Interviewer: A binder for this site must cover exposed hydrocarbon while accommodating the polar and charged groups around it. The target is a putative bacterial pre-16S rRNA nuclease.

Its sequence is: MRVLGLDVGDRKIGISMSDSTQSIAQGLKVYRRISIEHDLEEVKNLAEEHTIKQIVIGLPKDLSGIVGKRARDVMAFAEQVEKYTQIPTTLWDERFSTNEANRVFELAQISHKKRKPFIDMIASQIILQGYLDAHQKK

The starting 64-residue minibinder is: LKRSSLLSLARLPYLLMRAVENVPDLLEEVKANVARKRAEDPNIFDDPEEYEAFLREFEAARRQ

Here is the predicted structure of the unmutated complex.
């Protein structure tokens, strides 16, 4: 059974997925948001295609750990995802995930132009990997 | 709400390579740049043994 990871932004959703053993997060794609209805359908279609049993969504708290407007918007989206897909959906602290993704590209000396299409997907992968590491059985 | 785990620097190259594995030109650029940085400083991505274990995992997954 696989876990789906989401990095929900204003215009894009970074999507990642675990392997069947729920040990390793893999980047899947960057989805360009259209409307709430299309966005929910995309998530549902991916969840059905890959037999997803759990969805993890990054919660972008501010640096002090306070839930601001962006985090509230993501919480509302997570509630809609759970209702629409009927799949258990969990919020996970993702502060700094985009900064970590950029740091990885910087260490690998990859230009901003080449990294731009992948940054949100890698951010979701970082979120999901953090969740998997914390919930690894045995 | 549980706190996220900090990613070790040894795992970051592995995660990057997994993320771009379906873009061959970018994957090869990442592999070459990571290898170069490690040749200059074997500890740049923290524990070398942990890094090698992740690299072996990546290569094994690709052969299947």
């Amino acid at each position: 059974m696989r876990v789906l990871g989401l990095d929900v932004g204003d215009r894009k959703i970074g999507i990642s997925m675990s392997d069947s053993t729920q040990s390793i997060a893999q980047g899947l794609k960057v989805y360009r948001r259209i409307s709430i209805e299309h966005d929910l359908e995309e998530v549902k279609n991916l969840a059905e295609e890959h037999t997803i049993k759990q969805i993890v969504i990054g919660l972008p708290k501010d640096l002090s750990g306070i839930v601001g407007k962006r985090a509230r918007d993501v919480m509302a989206f997570a509630e809609q995802v759970e209702k629409y897909t009927q799949i258990p959906t969990t919020l996970w602290d993702e502060r700094f995930s985009t900064n970590e993704a950029n740091r990885v590209f910087e260490l690998a000396q990859i230009s901003h132009k080449k990294r731009k299409p992948f940054i949100d997907m890698i951010a979701s992968q970082i979120i999901l990997q953090g969740y998997l590491d914390a919930h690894q059985k045995k | 709400l549980k706190r996220s785990s900090l990613l070790s620097l040894a795992r970051l190259p592995y995660l990057l390579m997994r993320a771009v594995e379906n873009v061959p030109d970018l994957l090869e650029e990442v592999k070459a740049n990571v290898a170069r940085k490690r040749a200059e400083d074997p500890n740049i991505f923290d524990d070398p043994e942990e890094y090698e274990a992740f690299l072996r995992e990546f290569e094994a997954a690709r052969r299947q």

Designer: Every structure and binding outcome here is computed rather than measured. Each step changes the binder's parent sequence, meaning the best design so far.

Interviewer: What comes of p.Arg18Leu with p.Arg36Lys?

Designer: The design ranks better and becomes the parent sequence. The starting binder has no reliable placement, but now its Leu18 rests on target Ile24, while its Lys36 makes no lasting contact. Leucine plausibly suits that nonpolar neighbour better than arginine, though neither change is isolated.

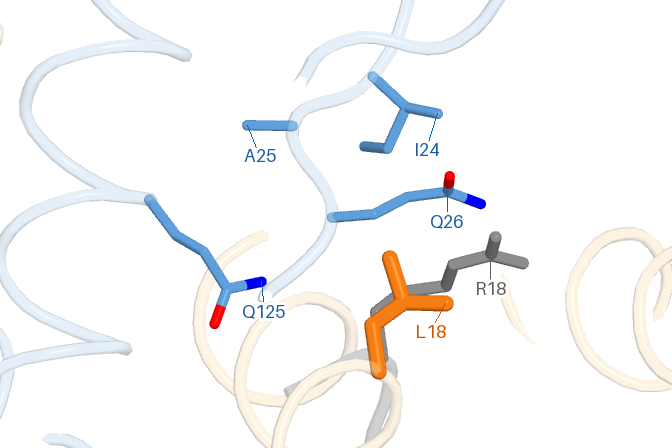
Binder p.Arg18Leu is shown with the old side chain gray, the new one orange, and target Ile24, Ala25, Gln26 and Gln125 blue. Each close-up shows one of several predicted models, with close polar atoms joined by dashes; a bond that most other predictions lack is treated as absent in the text.

Interviewer: And p.Ile44Val with p.Ala61Arg?

Designer: Predicted affinity is about level, so the parent sequence stays. Shortening binder residue 44 loses target Leu107, and Arg61 only grazes target Gln26. Some second-helix packing on target Ala108 and Gln109 also disappears, without evident net cost.

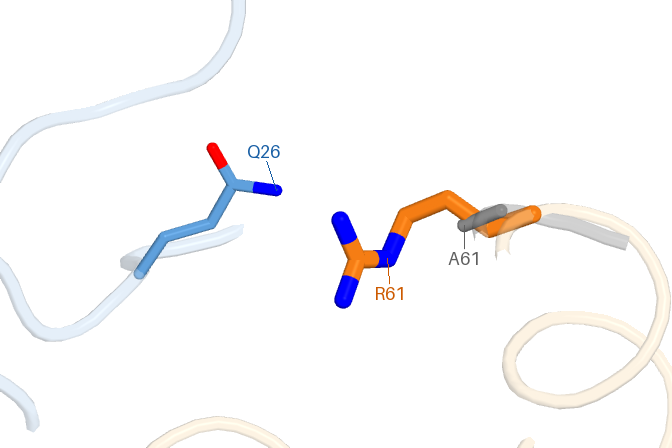
Binder p.Ala61Arg appears beside target Gln26.

Interviewer: What about p.Leu1Gln, p.Lys37Arg and p.Ala61Arg?

Designer: They rank about the same and are not kept. Binder Arg37 gains a hydrogen bond to target Leu107's backbone, perhaps offset by lost packing on target Asp93, Phe96 and Gln109.

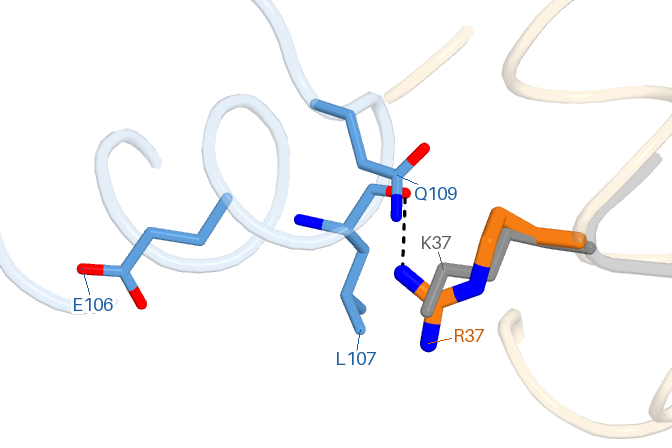
Binder p.Lys37Arg is drawn with target Glu106, Leu107 and Gln109.

Interviewer: How do p.Arg11Tyr, p.Val20Met and p.Ile44Val fare?

Designer: The variant ranks worse and is dropped, having no dependable placement. In the parent sequence, Arg11 forms a salt bridge with target Asp133, while Val20 and Ile44 touch target Phe118 and Leu107. Tyrosine cannot supply that charge, but any of these changes could matter.

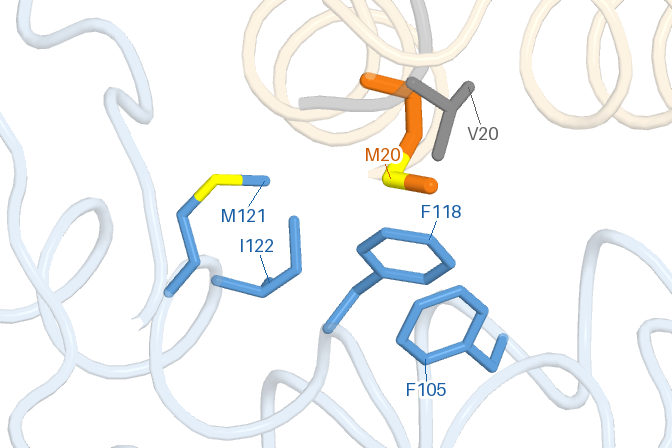
Binder p.Val20Met appears with target Phe105, Phe118, Met121 and Ile122.

Interviewer: And p.Leu7Phe, p.Leu12Phe and p.Tyr14Trp?

Designer: They are predicted to destabilize the complex and are discarded. Both binder leucines originally meet target Ile126, and Tyr14 meets target Ile24. Larger aromatics may crowd these contacts, but the variant's position is too uncertain to tell.

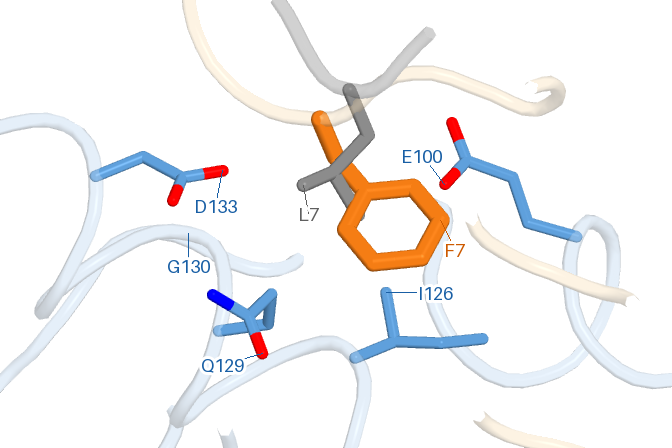
Binder p.Leu7Phe is shown with target Glu100, Ile126 and Gln129.

Interviewer: What follows from p.Leu18Arg, p.Asp25Glu and p.Lys36Arg?

Designer: Predicted affinity falls, and the parent sequence stands. Placement becomes unreliable again. Of the replaced binder residues, only Leu18 has a steady partner, target Ile24, which suggests, without proving, that its loss matters most.

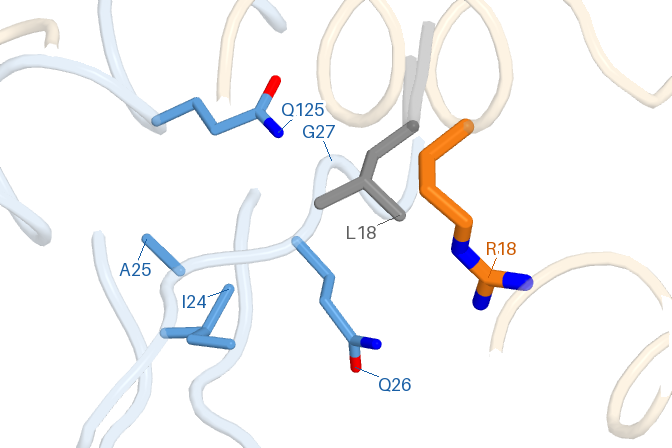
Binder p.Leu18Arg appears with target Ile24, Gln26 and Gln125.

Interviewer: What about p.Leu1Gln with p.Pro13Tyr?

Designer: This ranks far better, and both carry forward. Binder residue 1 trades packing on target Asp93 for a light touch on Trp92. Binder Tyr13 merely skims target Val104 and Leu107, where proline sat against Leu107. However, binder Leu9, Leu12 and Leu15 gain contacts with target Leu107, Glu100 and Ala25, respectively. Removing proline, which lacks a backbone amide hydrogen, may let the first helix settle, although that change is not tested alone.

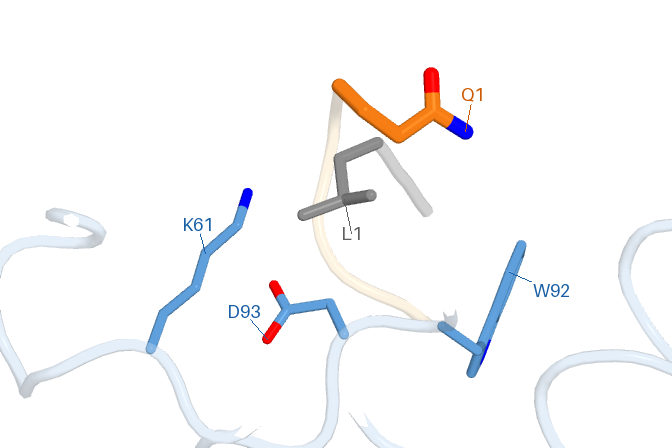
Binder p.Leu1Gln is drawn with target Lys61, Trp92 and Asp93.

Interviewer: And p.Leu6Lys, p.Arg11His and p.Phe45Trp?

Designer: Predicted affinity falls, so none is kept. Binder Leu6 lay against target Phe96 and Glu100, whereas lysine brings positive charge near target Arg103. Binder His11 keeps target Gln129 but loses the Asp133 salt bridge, and binder residue 45 still meets target Leu107. Poorer charge matching is a likely explanation.

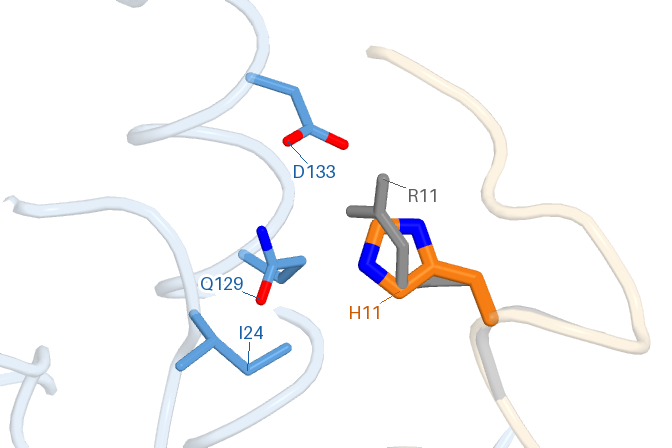
Binder p.Arg11His appears with target Ile24, Gln129 and Asp133.

Interviewer: How does the step with p.Leu9Trp and p.Leu15Gln go?

Designer: It ranks far worse and is rejected. Binder Trp9 retains target Arg103 and Leu107. Binder Gln15 exchanges leucine's broad packing, including target Ile24 and Ile126, for hydrogen bonds to target Ala25, Gln125 and Gln129. Binder Leu18 and Val34 lose contacts too. The new bonds probably cannot repay the lost packing and the cost of shedding water.

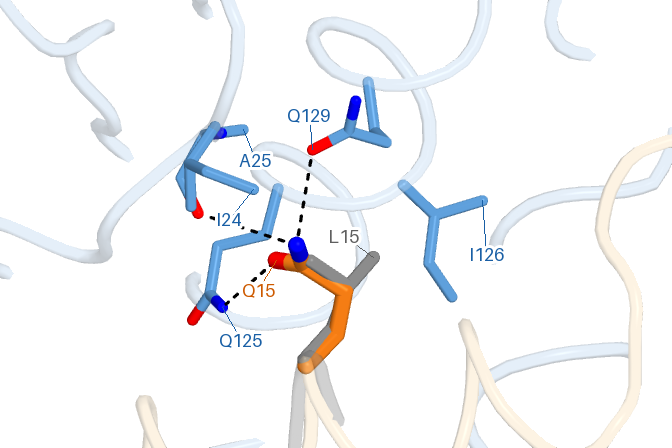
Binder p.Leu15Gln is shown with target Ile24, Ala25, Gln125, Ile126 and Gln129.

Interviewer: What about p.Ala19Gly, p.Lys37Arg and p.Ala61Arg?

Designer: Together they are predicted to stabilize the complex, and they join the parent sequence. Binder residue 37 swaps packing on target Leu107 for hydrogen bonds to the Glu106 and Leu107 backbone, which suits arginine's multiple donors. Binder Gly19 replaces packing on target Ile122 with glancing contacts around it, and binder Arg61 brushes target Gln26. Both arginines appeared in an earlier neutral step, so glycine may allow a closer fit, but the background differs too.

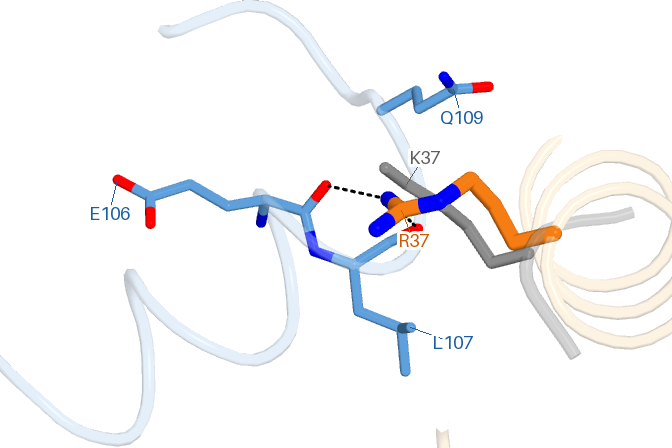
Binder p.Lys37Arg appears with target Glu106, Leu107 and Gln109.

Interviewer: And p.Ser5Gly with p.Val30Ala?

Designer: The ranking hardly moves, and neither is adopted. Binder residue 5 has no regular partner either way. Binder Ala30 reaches target Ala108 and Ile110 less well than valine, while binder Arg37 gains packing on target Leu107, possibly compensating.

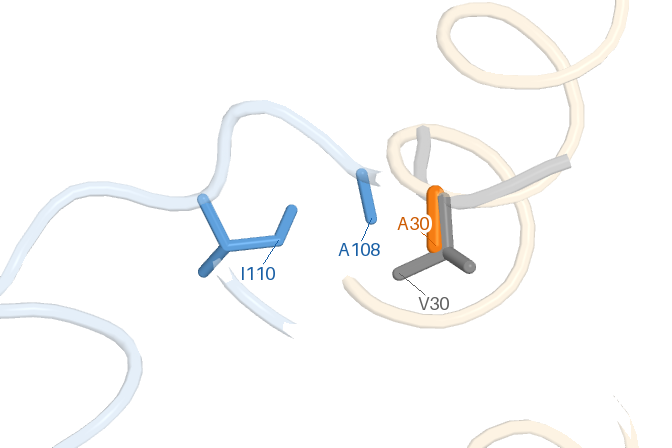
Binder p.Val30Ala is drawn with target Ala108 and Ile110.

Interviewer: What do p.Arg11Lys, p.Leu15Glu and p.Glu29Gln do?

Designer: Predicted affinity falls steeply, and they are discarded. No trustworthy arrangement emerges. Judging from the parent sequence, Glu15 would bury charge against target Ile24 and Ile126, Gln29 would forfeit a salt bridge with target Lys114, and Lys11 might reach target Asp133 less well.

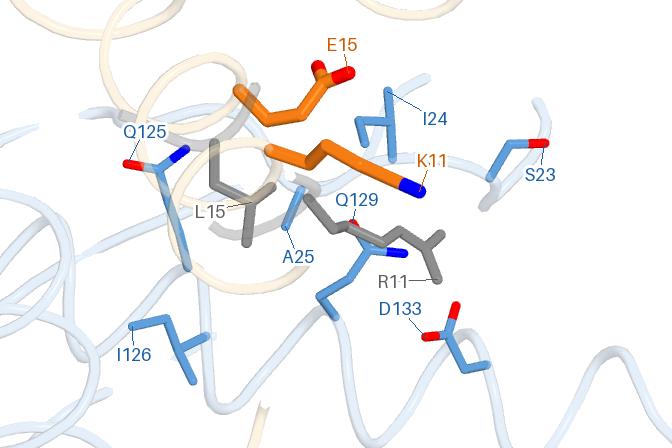
Binder p.Leu15Glu and p.Arg11Lys, overlaid on the earlier design's pose, appear with target Ile24, Ile126, Gln129 and Asp133.

Interviewer: And p.Ser5Gly with p.Leu18Ile?

Designer: Predicted stability is essentially unchanged, so the parent sequence remains. Binder Ile18 keeps target Ile24 and adds Gln26, while binder residue 5 stays uninvolved. Either aliphatic side chain seems acceptable at 18.

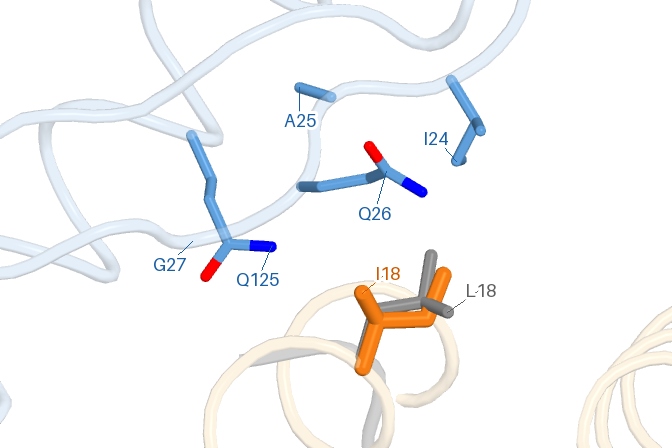
Binder p.Leu18Ile is shown with target Ile24, Gln26 and Gln125.

Interviewer: How about p.Leu9Phe with p.Arg61Ile?

Designer: The pair is predicted to destabilize the complex greatly and is dropped. Binder Phe9 keeps target Arg103 but loses Leu107, and binder residue 61 leaves target Gln26. Binder Val34 also loses target Leu107, and binder Arg37 its bond to target Glu106, suggesting that the ring disturbs the neighbouring helix.

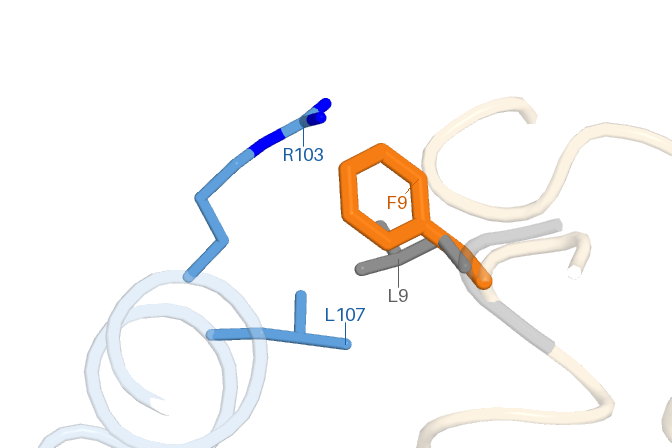
Binder p.Leu9Phe appears with target Arg103 and Leu107.

Interviewer: What of p.Leu7Met with p.Tyr13Phe?

Designer: It ranks about level and is not retained. Like leucine, binder Met7 lies against target Ile126 and Gln129 and bonds through its backbone to target Glu100. Binder Phe13 grazes only target Val104, so tyrosine's hydroxyl looks dispensable.

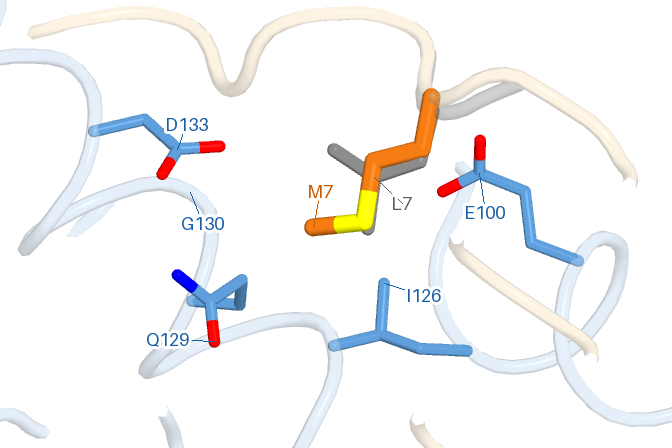
Binder p.Leu7Met is drawn with target Glu100, Ile126 and Gln129.

Interviewer: And p.Leu9Tyr with p.Leu12Lys?

Designer: That ranks far worse, leaving the parent sequence in place. Binder Lys12 gains a salt bridge with target Glu100 but loses Ile126, and binder Tyr9 loses target Arg103. Binder Leu6's packing and Leu7's backbone bond also vanish. The charge pair apparently cannot replace that fit.

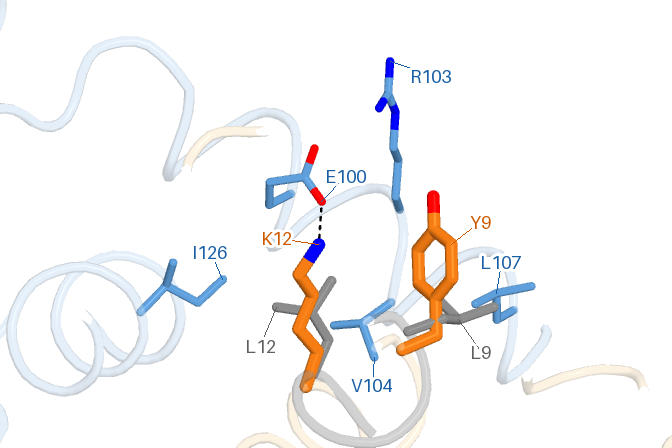
Binder p.Leu12Lys and p.Leu9Tyr appear with target Glu100, Arg103, Val104, Leu107 and Ile126.

Interviewer: What about p.Ser5Ala with p.Val30Arg?

Designer: Predicted affinity falls sharply, and neither is kept. The binder can no longer be placed reliably. Its Ser5 had no steady partner, whereas its Val30 sat against target Ala108 and Ile110, where a long, charged side chain probably fits poorly.

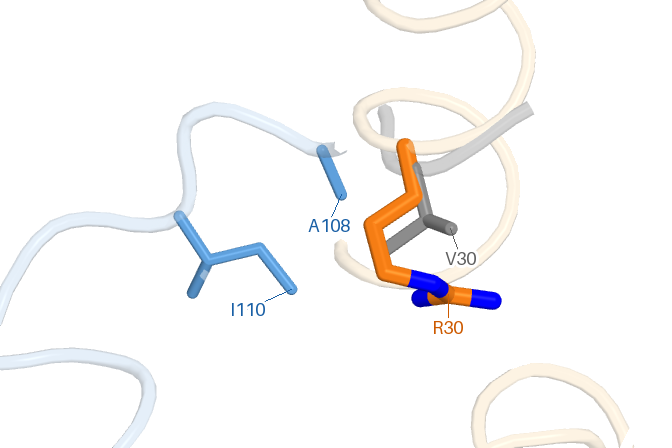
Binder p.Val30Arg is shown with target Ala108 and Ile110.

Interviewer: Which design is best overall?

Designer: The one carrying p.Leu1Gln, p.Pro13Tyr, p.Arg18Leu, p.Ala19Gly, p.Arg36Lys, p.Lys37Arg and p.Ala61Arg. It ranks far better than the start, with a confidently predicted interface.

Its sequence is: QKRSSLLSLARLYYLLMLGVENVPDLLEEVKANVAKRRAEDPNIFDDPEEYEAFLREFEARRRQ

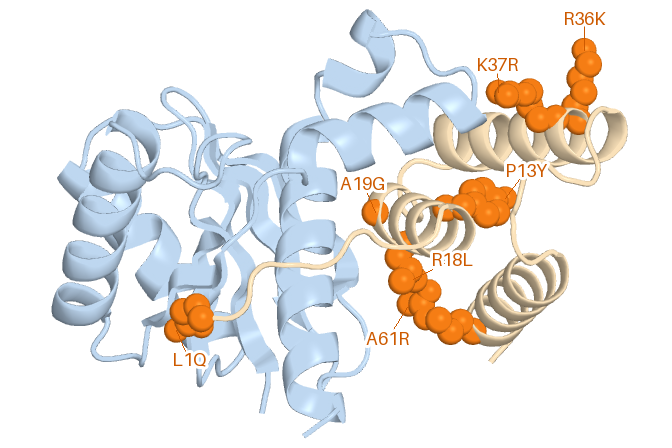
The whole complex shows the target pale blue, the binder pale orange, and side chains differing from the start as orange spheres.

Interviewer: What does this target want from a binder?

Designer: The predictions favor an aliphatic face, with binder leucines 6, 7, 9, 12, 15, 16 and 18 covering target Ile24, Phe96, Val104, Leu107, Ile122 and Ile126. Methionine at 7 and isoleucine at 18 appear tolerated. Binder Val20, Val23 and Leu26 cover target Phe118, while binder Val30, Val34, Ile44 and Phe45 gather around target Leu107, Ala108 and Ile110.

Among polar contacts, the models favor binder Arg11 pairing with target Asp133, binder Glu29 with target Lys114, and binder Arg37 bonding to the target backbone. The preferred first helix has an aromatic rather than proline at 13, and glycine at 19.

Because changes come in groups, the cautions are inferences. The predictions disfavor aromatics at binder position 9, polar or charged replacements at 6, 12, 15, 18 and 30, and replacing Arg11. They particularly discourage giving up broad nonpolar packing for a new hydrogen bond or salt bridge.